The site on this cupin protein from Actinopolymorpha, a member of the quercetin dioxygenase-like family, poses a mixed chemical problem. Acidic side chains, well solvated in water, lie among nonpolar groups and exposed loop backbone. A binder must cover the nonpolar surface while replacing the hydrogen bonds of the water it displaces. All structures and binding effects here come from computation, not measurement.

The target sequence is: MSEASTHDVVFGKVTESFGVQPEIAVAAMPDDERLWVEQENGVFFRPLLFNTVVGQWCNLLRVTRSGVVSRHRHPAAVFGYVIRGKWHYYEHDWVAEAGHFVFEPPGEIHTLAVPPDCEDMVTFFNITGAMIYLDEDGHQIGYEDVWTKIELCRAHYEKVGLGADYVDQFIR

The starting design is a 72-residue minibinder: SKEEQRENIIRRYKFIYKKTLKLYDEARQIYIQGVEESGGKAAKALEKFEKKMDKNLKDNKKYYLRKLEKLD

Here is the predicted structure of the unmutated complex.
Amino acid sequence: MSEASTHDVVFGKVTESFGVQPEIAVAAMPDDERLWVEQENGVFFRPLLFNTVVGQWCNLLRVTRSGVVSRHRHPAAVFGYVIRGKWHYYEHDWVAEAGHFVFEPPGEIHTLAVPPDCEDMVTFFNITGAMIYLDEDGHQIGYEDVWTKIELCRAHYEKVGLGADYVDQFIR
Amino acid sequence: SKEEQRENIIRRYKFIYKKTLKLYDEARQIYIQGVEESGGKAAKALEKFEKKMDKNLKDNKKYYLRKLEKLD
């Protein structure tokens, strides 16, 4: 391999893909505050992708208060990237802070908290499957998936004057 | 059912309140220690902490009360 790199090796003609869904490219942090959808006290999400074929969604999560946000199980993996602020899970010793990548393996139970010295955090999350909300004893008290998140967006965007169909641009 | 939804709202509030209060209690001890170690100079920081935490707890209670009212 004295003169060529491996990226120069081509074994066939690449043709245009068929049936590819439209891409999404948006400023994730919105200028319009109406894009933030409240899901809990001081907890908001801004949708980026609702992939209904996979049952997957991507959003920014914004928390504007300290304290415990939720206790939940996610049956599939969750990926996060912290844009601003910090947070932690009671179940772990690490703190997720701006610039951190987080991998959450399937099946974990997490108690999400924002510490008292932080009242503004924003994290990108890629979530597949569901979020199953739990009480202290492990009883299910809530549930989210790509479909329930879409319905939250429809209700909110209608209420704030963007229209219920505003979410459609993020649905695949 | 509406009754199940109401019960889940109440359980969620109770869990969040209980665990948040514990988080705040732990942080409060750090502030109390700071007041003692500074000979009282840090008392204003403790006061600001207490007011902020009290407001957060009250706002959280109002949120769940509104959710229960809308369910009716």
């Amino acid at each position: 391999m004295s003169e060529a790199s491996t990226h120069d090796v081509v074994f066939g003609k690449v043709t245009e893909s068929f049936g590819v869904q439209p891409e999404i490219a948006v400023a994730a942090m919105p200028d319009d505050e109406r894009l933030w959808v409240e899901q809990e006290n001081g907890v908001f999400f801004r949708p980026l992708l609702f992939n209904t074929v996979v049952g997957q969604w991507c959003n920014l999560l914004r928390v504007t208060r300290s304290g415990v946000v939720s206790r939940h199980r996610h049956p599939a993996a969750v990926f996060g990237y912290v844009i601003r602020g910090k947070w932690h899970y009671y179940e772990h010793d690490w703190v997720a802070e701006a610039g951190h990548f987080v991998f959450e393996p399937p099946g974990e139970i997490h108690t999400l908290a924002v510490p008292p010295d932080c009242e503004d955090m924003v994290t990108f999350f890629n979530i597949t499957g569901a979020m199953i909300y739990l009480d202290e004893d492990g009883h299910q008290i809530g549930y989210e998936d790509v479909w329930t998140k879409i319905e939250l967006c429809r209700a909110h965007y209608e209420k704030v004057g963007l229209g219920a169909d505003y979410v459609d641009q993020f649905i695949r | 059912s509406k009754e199940e939804q109401r019960e889940n709202i109440i359980r969620r509030y109770k869990f969040i309140y209980k665990k948040t209060l514990k988080l705040y209690d732990e942080a409060r001890q750090i502030y109390i220690q700071g007041v003692e170690e500074s000979g009282g100079k840090a008392a204003k920081a403790l006061e600001k902490f207490e007011k902020k935490m009290d407001k957060n707890l009250k706002d959280n209670k109002k949120y769940y009360l509104r959710k229960l009212e809308k369910l009716d």

Its first helix runs from target I141 past the S66–V68 loop to P116, and its second faces target E119, N41 and E40. Each candidate is made from the best design so far and compared with it. Mutations are always in the binder.

According to the structural model, R12K with T20S decreases binding. Lysine keeps the salt bridge to target E40 but loses contact with Y133. Serine keeps the hydrogen bond to the target's V68 backbone but, lacking a methyl group, leaves G67. Thinner packing may be the cost, and the pair is dropped.

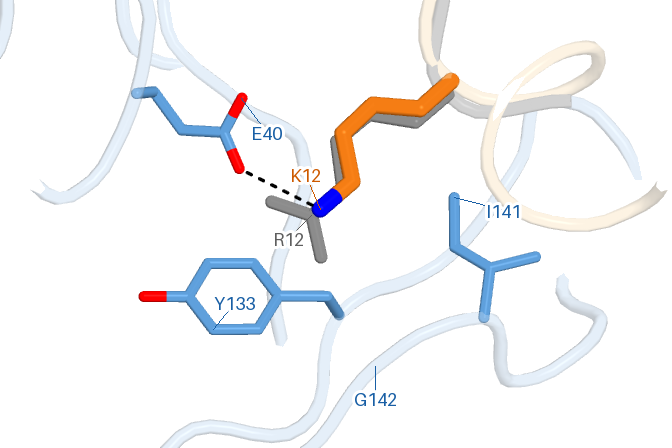
R12K near target E40, Y133 and I141, with the old side chain gray, the new one orange and target residues blue. Here and below, any dashes link polar atoms that lie close in one sampled model; a bond that most other predictions lack is treated as absent in the text.

If R12H, T20I and Y64E are made, the binder is predicted to bind far worse, with no reliable bound arrangement. Chemistry suggests why: histidine is a poor substitute in the salt bridge to target E40, glutamate replaces a hydrogen-bond donor to E40 with a like charge, and isoleucine has no hydroxyl for V68.

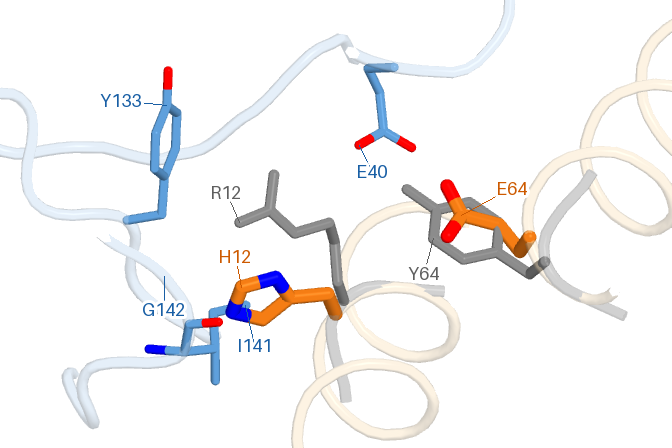
R12H and Y64E laid onto the earlier design's pose, with target E40, Y133 and I141.

The modelled grip of the F15L, I16V, N56D variant loosens greatly, and its position is uncertain. The mutations remove a ring that rests against target R71, T111, D135 and E136, trim a marginal contact, and put an acid where asparagine bonds to S66 and E119. Their effects cannot be separated.

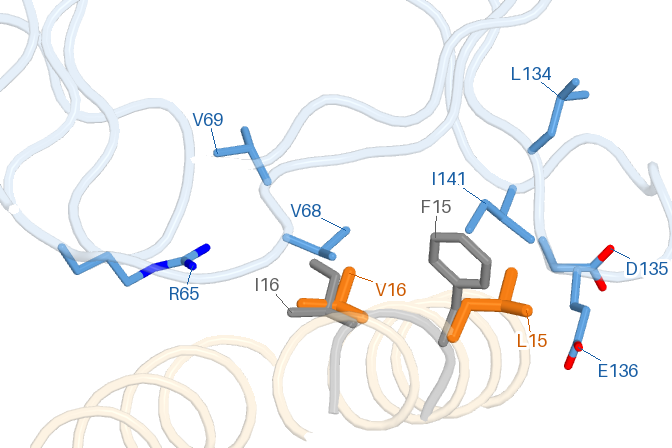
F15L and I16V laid onto the earlier design's pose, with target V68, V69, D135 and E136.

In the model, K19H, M53A and Y63W together increase binding. Tryptophan keeps the tyrosine's contacts with target E40 and N41 and extends to E38, adding a hydrogen bond. Histidine retains target V68 and a backbone hydrogen bond to Y90 but gives up the salt bridge to E136, while alanine withdraws from P116. The larger ring at 63 is a plausible, unisolated source of the gain. All three mutations are carried forward.

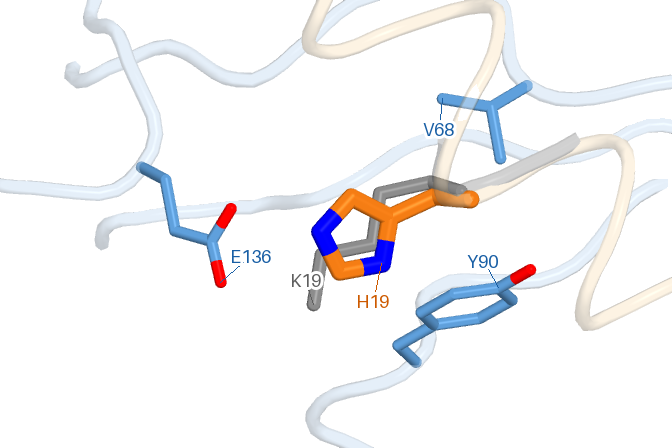
K19H beside target V68, Y90 and E136.

With N8V and I16F, the binder is expected to bind far worse. Valine still touches target I141, but phenylalanine trades V69 for R65, and binder R12 loses Y133. The bulky ring may fit poorly where isoleucine sits.

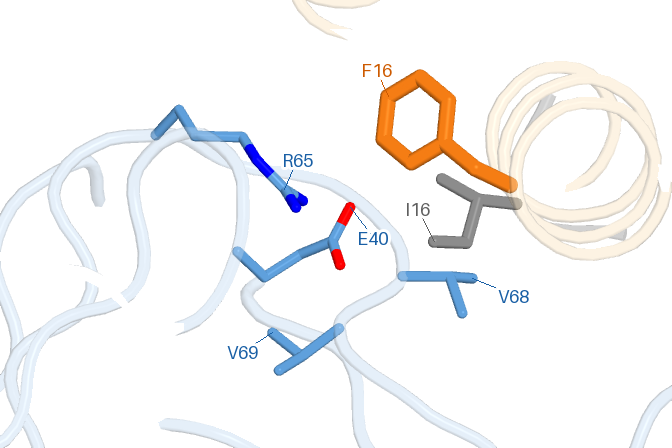
I16F among target E40, R65, V68 and V69.

The predicted grip of the L23R, K52N, W63H variant loosens sharply, and the binder shifts. Arginine leaves target G67 and P116 for H88 and Y90, asparagine loses the salt bridge to E119, and histidine no longer reaches E38. New hydrogen bonds to target H88 and the N41 backbone apparently fail to compensate.

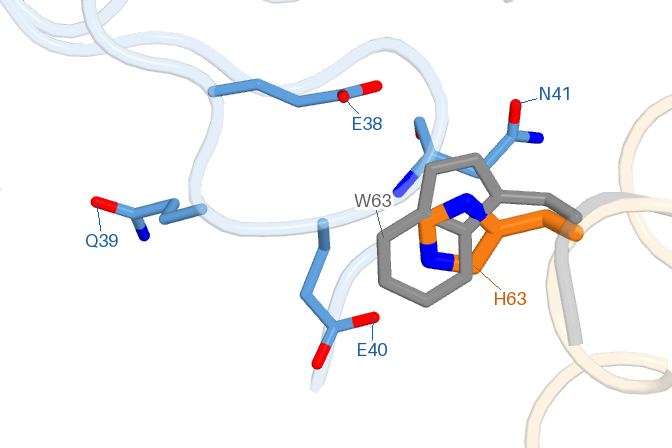
W63H beside target E38, E40 and N41.

According to the model, T20V, K52N and N56E greatly decrease binding, leaving no dependable placement. Valine matches threonine's shape but cannot bond to the target's V68 backbone. The other mutations remove a positive charge and add a negative one beside target E119, probably creating repulsion.

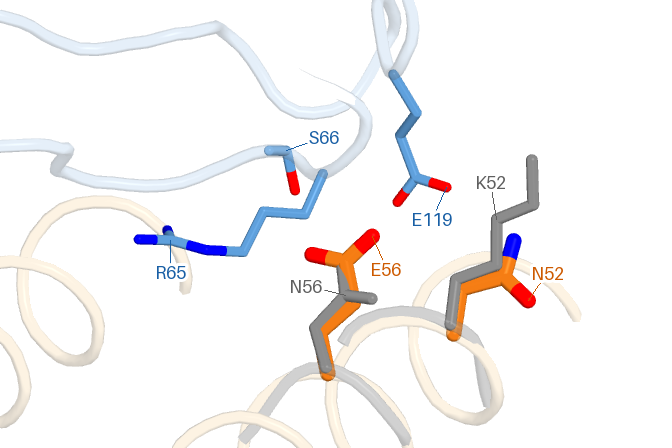
N56E and K52N laid onto the earlier design's pose, with target R65, S66 and E119.

If L23I, K52Y and D59N are made, predicted binding is worse. Isoleucine keeps target G67 and P116 and adds Y90, while position 59 stays peripheral. Tyrosine gives up the salt bridge to target E119 and bonds to S66, which binder N56 releases. The new bonds may therefore amount to an exchange of partners.

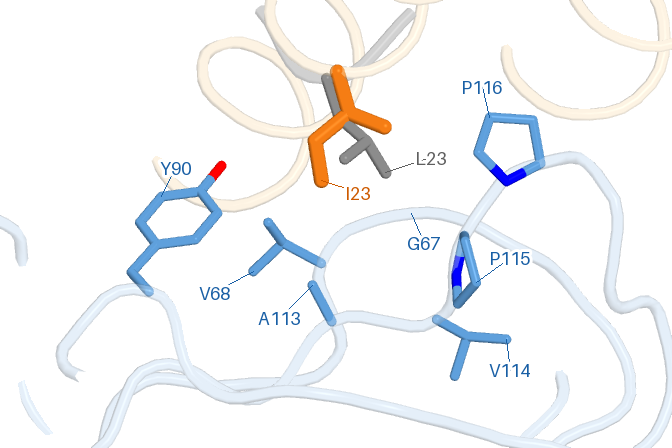
L23I among target G67, Y90 and P116.

The computed grip of the N8D, L23R variant is much looser. Aspartate loses target I141, and arginine again abandons G67 and P116, touching only Y90. Binder H19 also loses its backbone bond to Y90. Both mutated positions seem ill suited to charge.

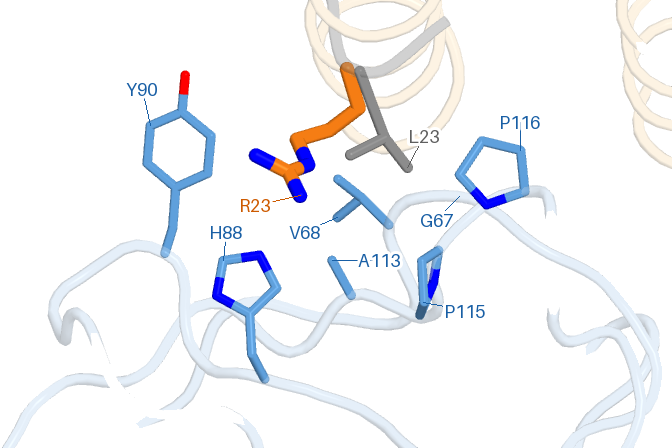
L23R near target G67, H88, Y90 and P116.

The model has N8M with F15H decreasing binding markedly. Methionine preserves the contact with target I141, but histidine touches only R71 and D135, losing V68, T111 and E136. The smaller, more polar ring is the likelier cause.

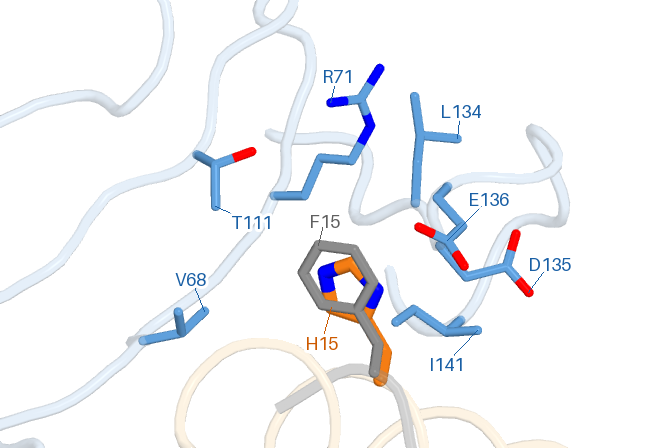
F15H among target V68, R71, T111, D135 and E136.

If F49N and Y64E are made, the binder is predicted to bind far worse and cannot be placed with confidence. Asparagine takes nonpolar cover from target P116, and glutamate again confronts E40. Either could be responsible.

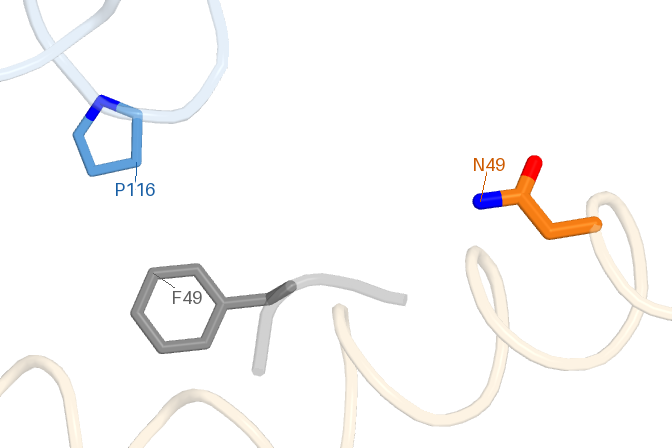
F49N laid onto the earlier design's pose, with target P116.

The predicted grip of the H19A, F49M variant neither tightens nor loosens appreciably. Alanine keeps target V68 and the backbone bond to Y90, and methionine still covers P116, while small contacts elsewhere come and go. Neither ring appears essential, but the pair is not retained.

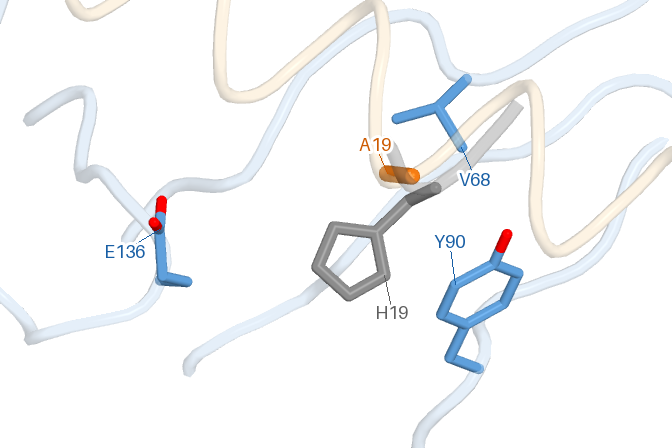
H19A beside target V68, Y90 and E136.

According to the structural model, L23M with I30K increases binding. Methionine holds target G67 and P116 and also reaches Y90, whereas position 30 makes no lasting contact before or after. Isoleucine at 23 also reaches Y90, in a candidate that fares worse, so that contact is no guarantee. Methionine's flexible, unbranched chain may fit better, though an indirect effect of K30 remains possible. Both mutations join the best design so far.

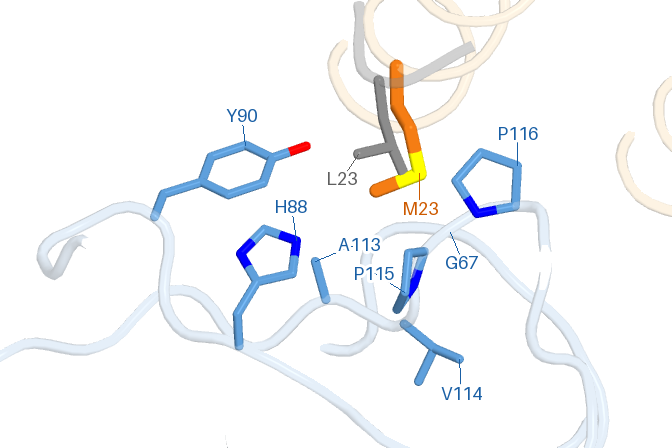
L23M among target G67, Y90 and P116.

With R12K, K52Q and D59E, the binder is expected to bind about equally well. Lysine preserves the salt bridge to target E40 while losing Y133. Glutamine rests against target E119, which K52 now only grazes, and position 59 remains at the fringe of N41. The best design so far stands.

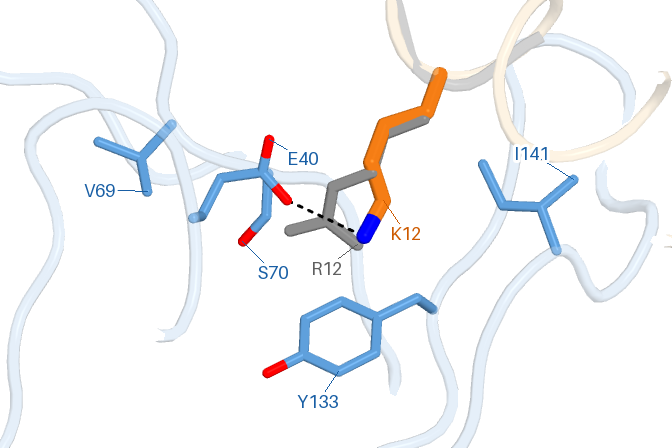
R12K near target E40, Y133 and I141.

The modelled grip of the T20V, M23P, N56E variant loosens drastically, with no trustworthy bound structure. The hydroxyl that bonds to target V68 is gone, an acid again faces E119, and proline is likely to distort the first helix.

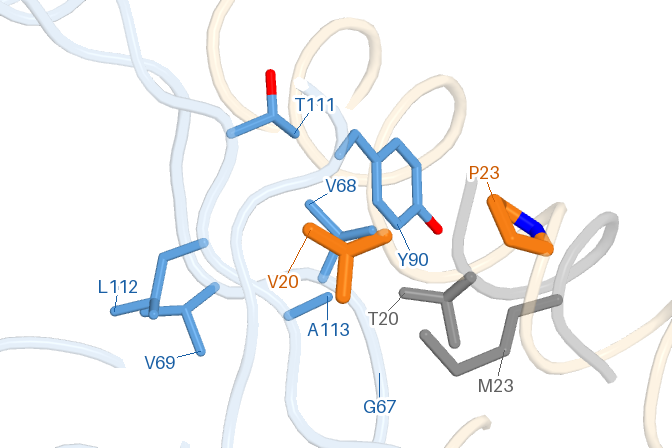
M23P and T20V laid onto the earlier design's pose, with target G67, V68 and Y90.

In the model, E4Q with T20S leaves binding essentially unaffected and is not kept. Position 4 lies outside the interface. Serine loses target G67 but maintains the bond to V68, suggesting that here the hydroxyl matters more than the methyl.

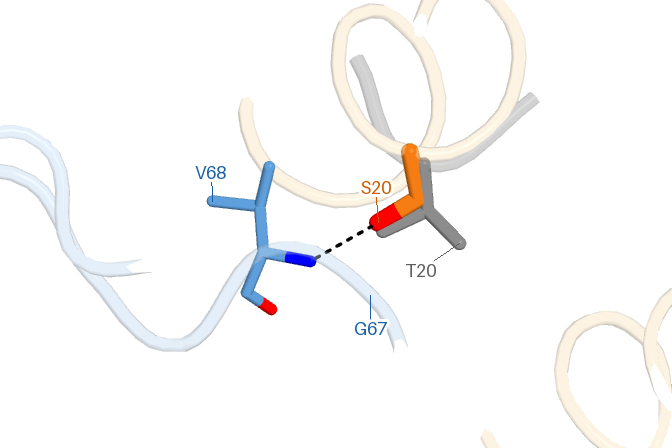
T20S beside target G67 and V68.

If R12K and K58E are made, predicted binding is about the same, and neither is adopted. Position 58 has no steady target partner, and lysine at 12 again keeps E40 and I141 without Y133. R12K and T20S are thus each tolerated in this design, and the contacts do not explain why together they weaken predicted binding of the starting one.

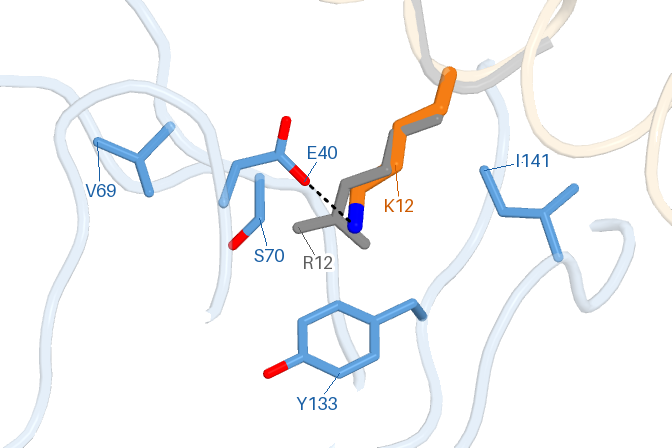
R12K beside target E40, Y133 and I141.

The grip of the F15W, W63R variant is predicted to loosen greatly, and its placement is unresolved. Tryptophan may be too large for the space by target V68, R71 and T111. Arginine could pair with nearby acids, but it removes the broad ring lying across target E38, E40 and N41.

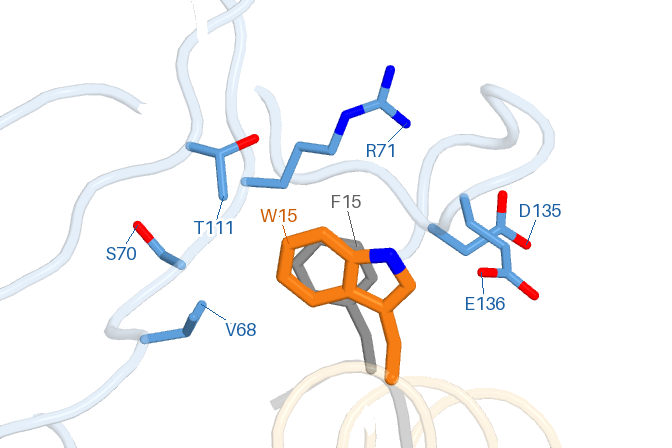
F15W laid onto the earlier design's pose, with target V68, R71, T111 and E136.

The best design overall carries K19H, L23M, I30K, M53A and Y63W. It is predicted to bind far better than the start, with a confidently modelled interface.

Its sequence is: SKEEQRENIIRRYKFIYKHTLKMYDEARQKYIQGVEESGGKAAKALEKFEKKADKNLKDNKKWYLRKLEKLD

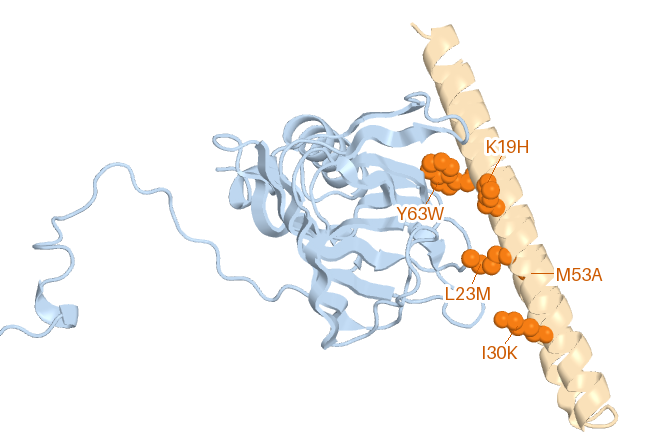
The final complex, with the target pale blue, the binder pale orange and side chains that differ from the start as orange spheres.

The predictions favor a first helix with a positive charge at 12 for target E40, phenylalanine at 15 against V68, R71 and T111, and a small hydroxyl side chain at 20 for the V68 backbone. At 23 they favor a flexible nonpolar chain, with methionine spanning target G67, Y90 and P116. Binder Y24, never varied, bonds to target S66 and helps cover P116, along with A27 and phenylalanine or methionine at 49.

On the second helix, the favored designs offer neutral hydrogen-bond donors to the target's acids: N56 to E119, W63 to E38 and Y64 to E40. Positions 4, 19, 58 and 59 appear permissive. Because every candidate combines mutations, individual preferences remain inferences. The predictions argue against acids at 8, 56 or 64, arginine or proline at 23, a bulky ring at 16, replacing F15 or W63, and losing the hydroxyl at 20.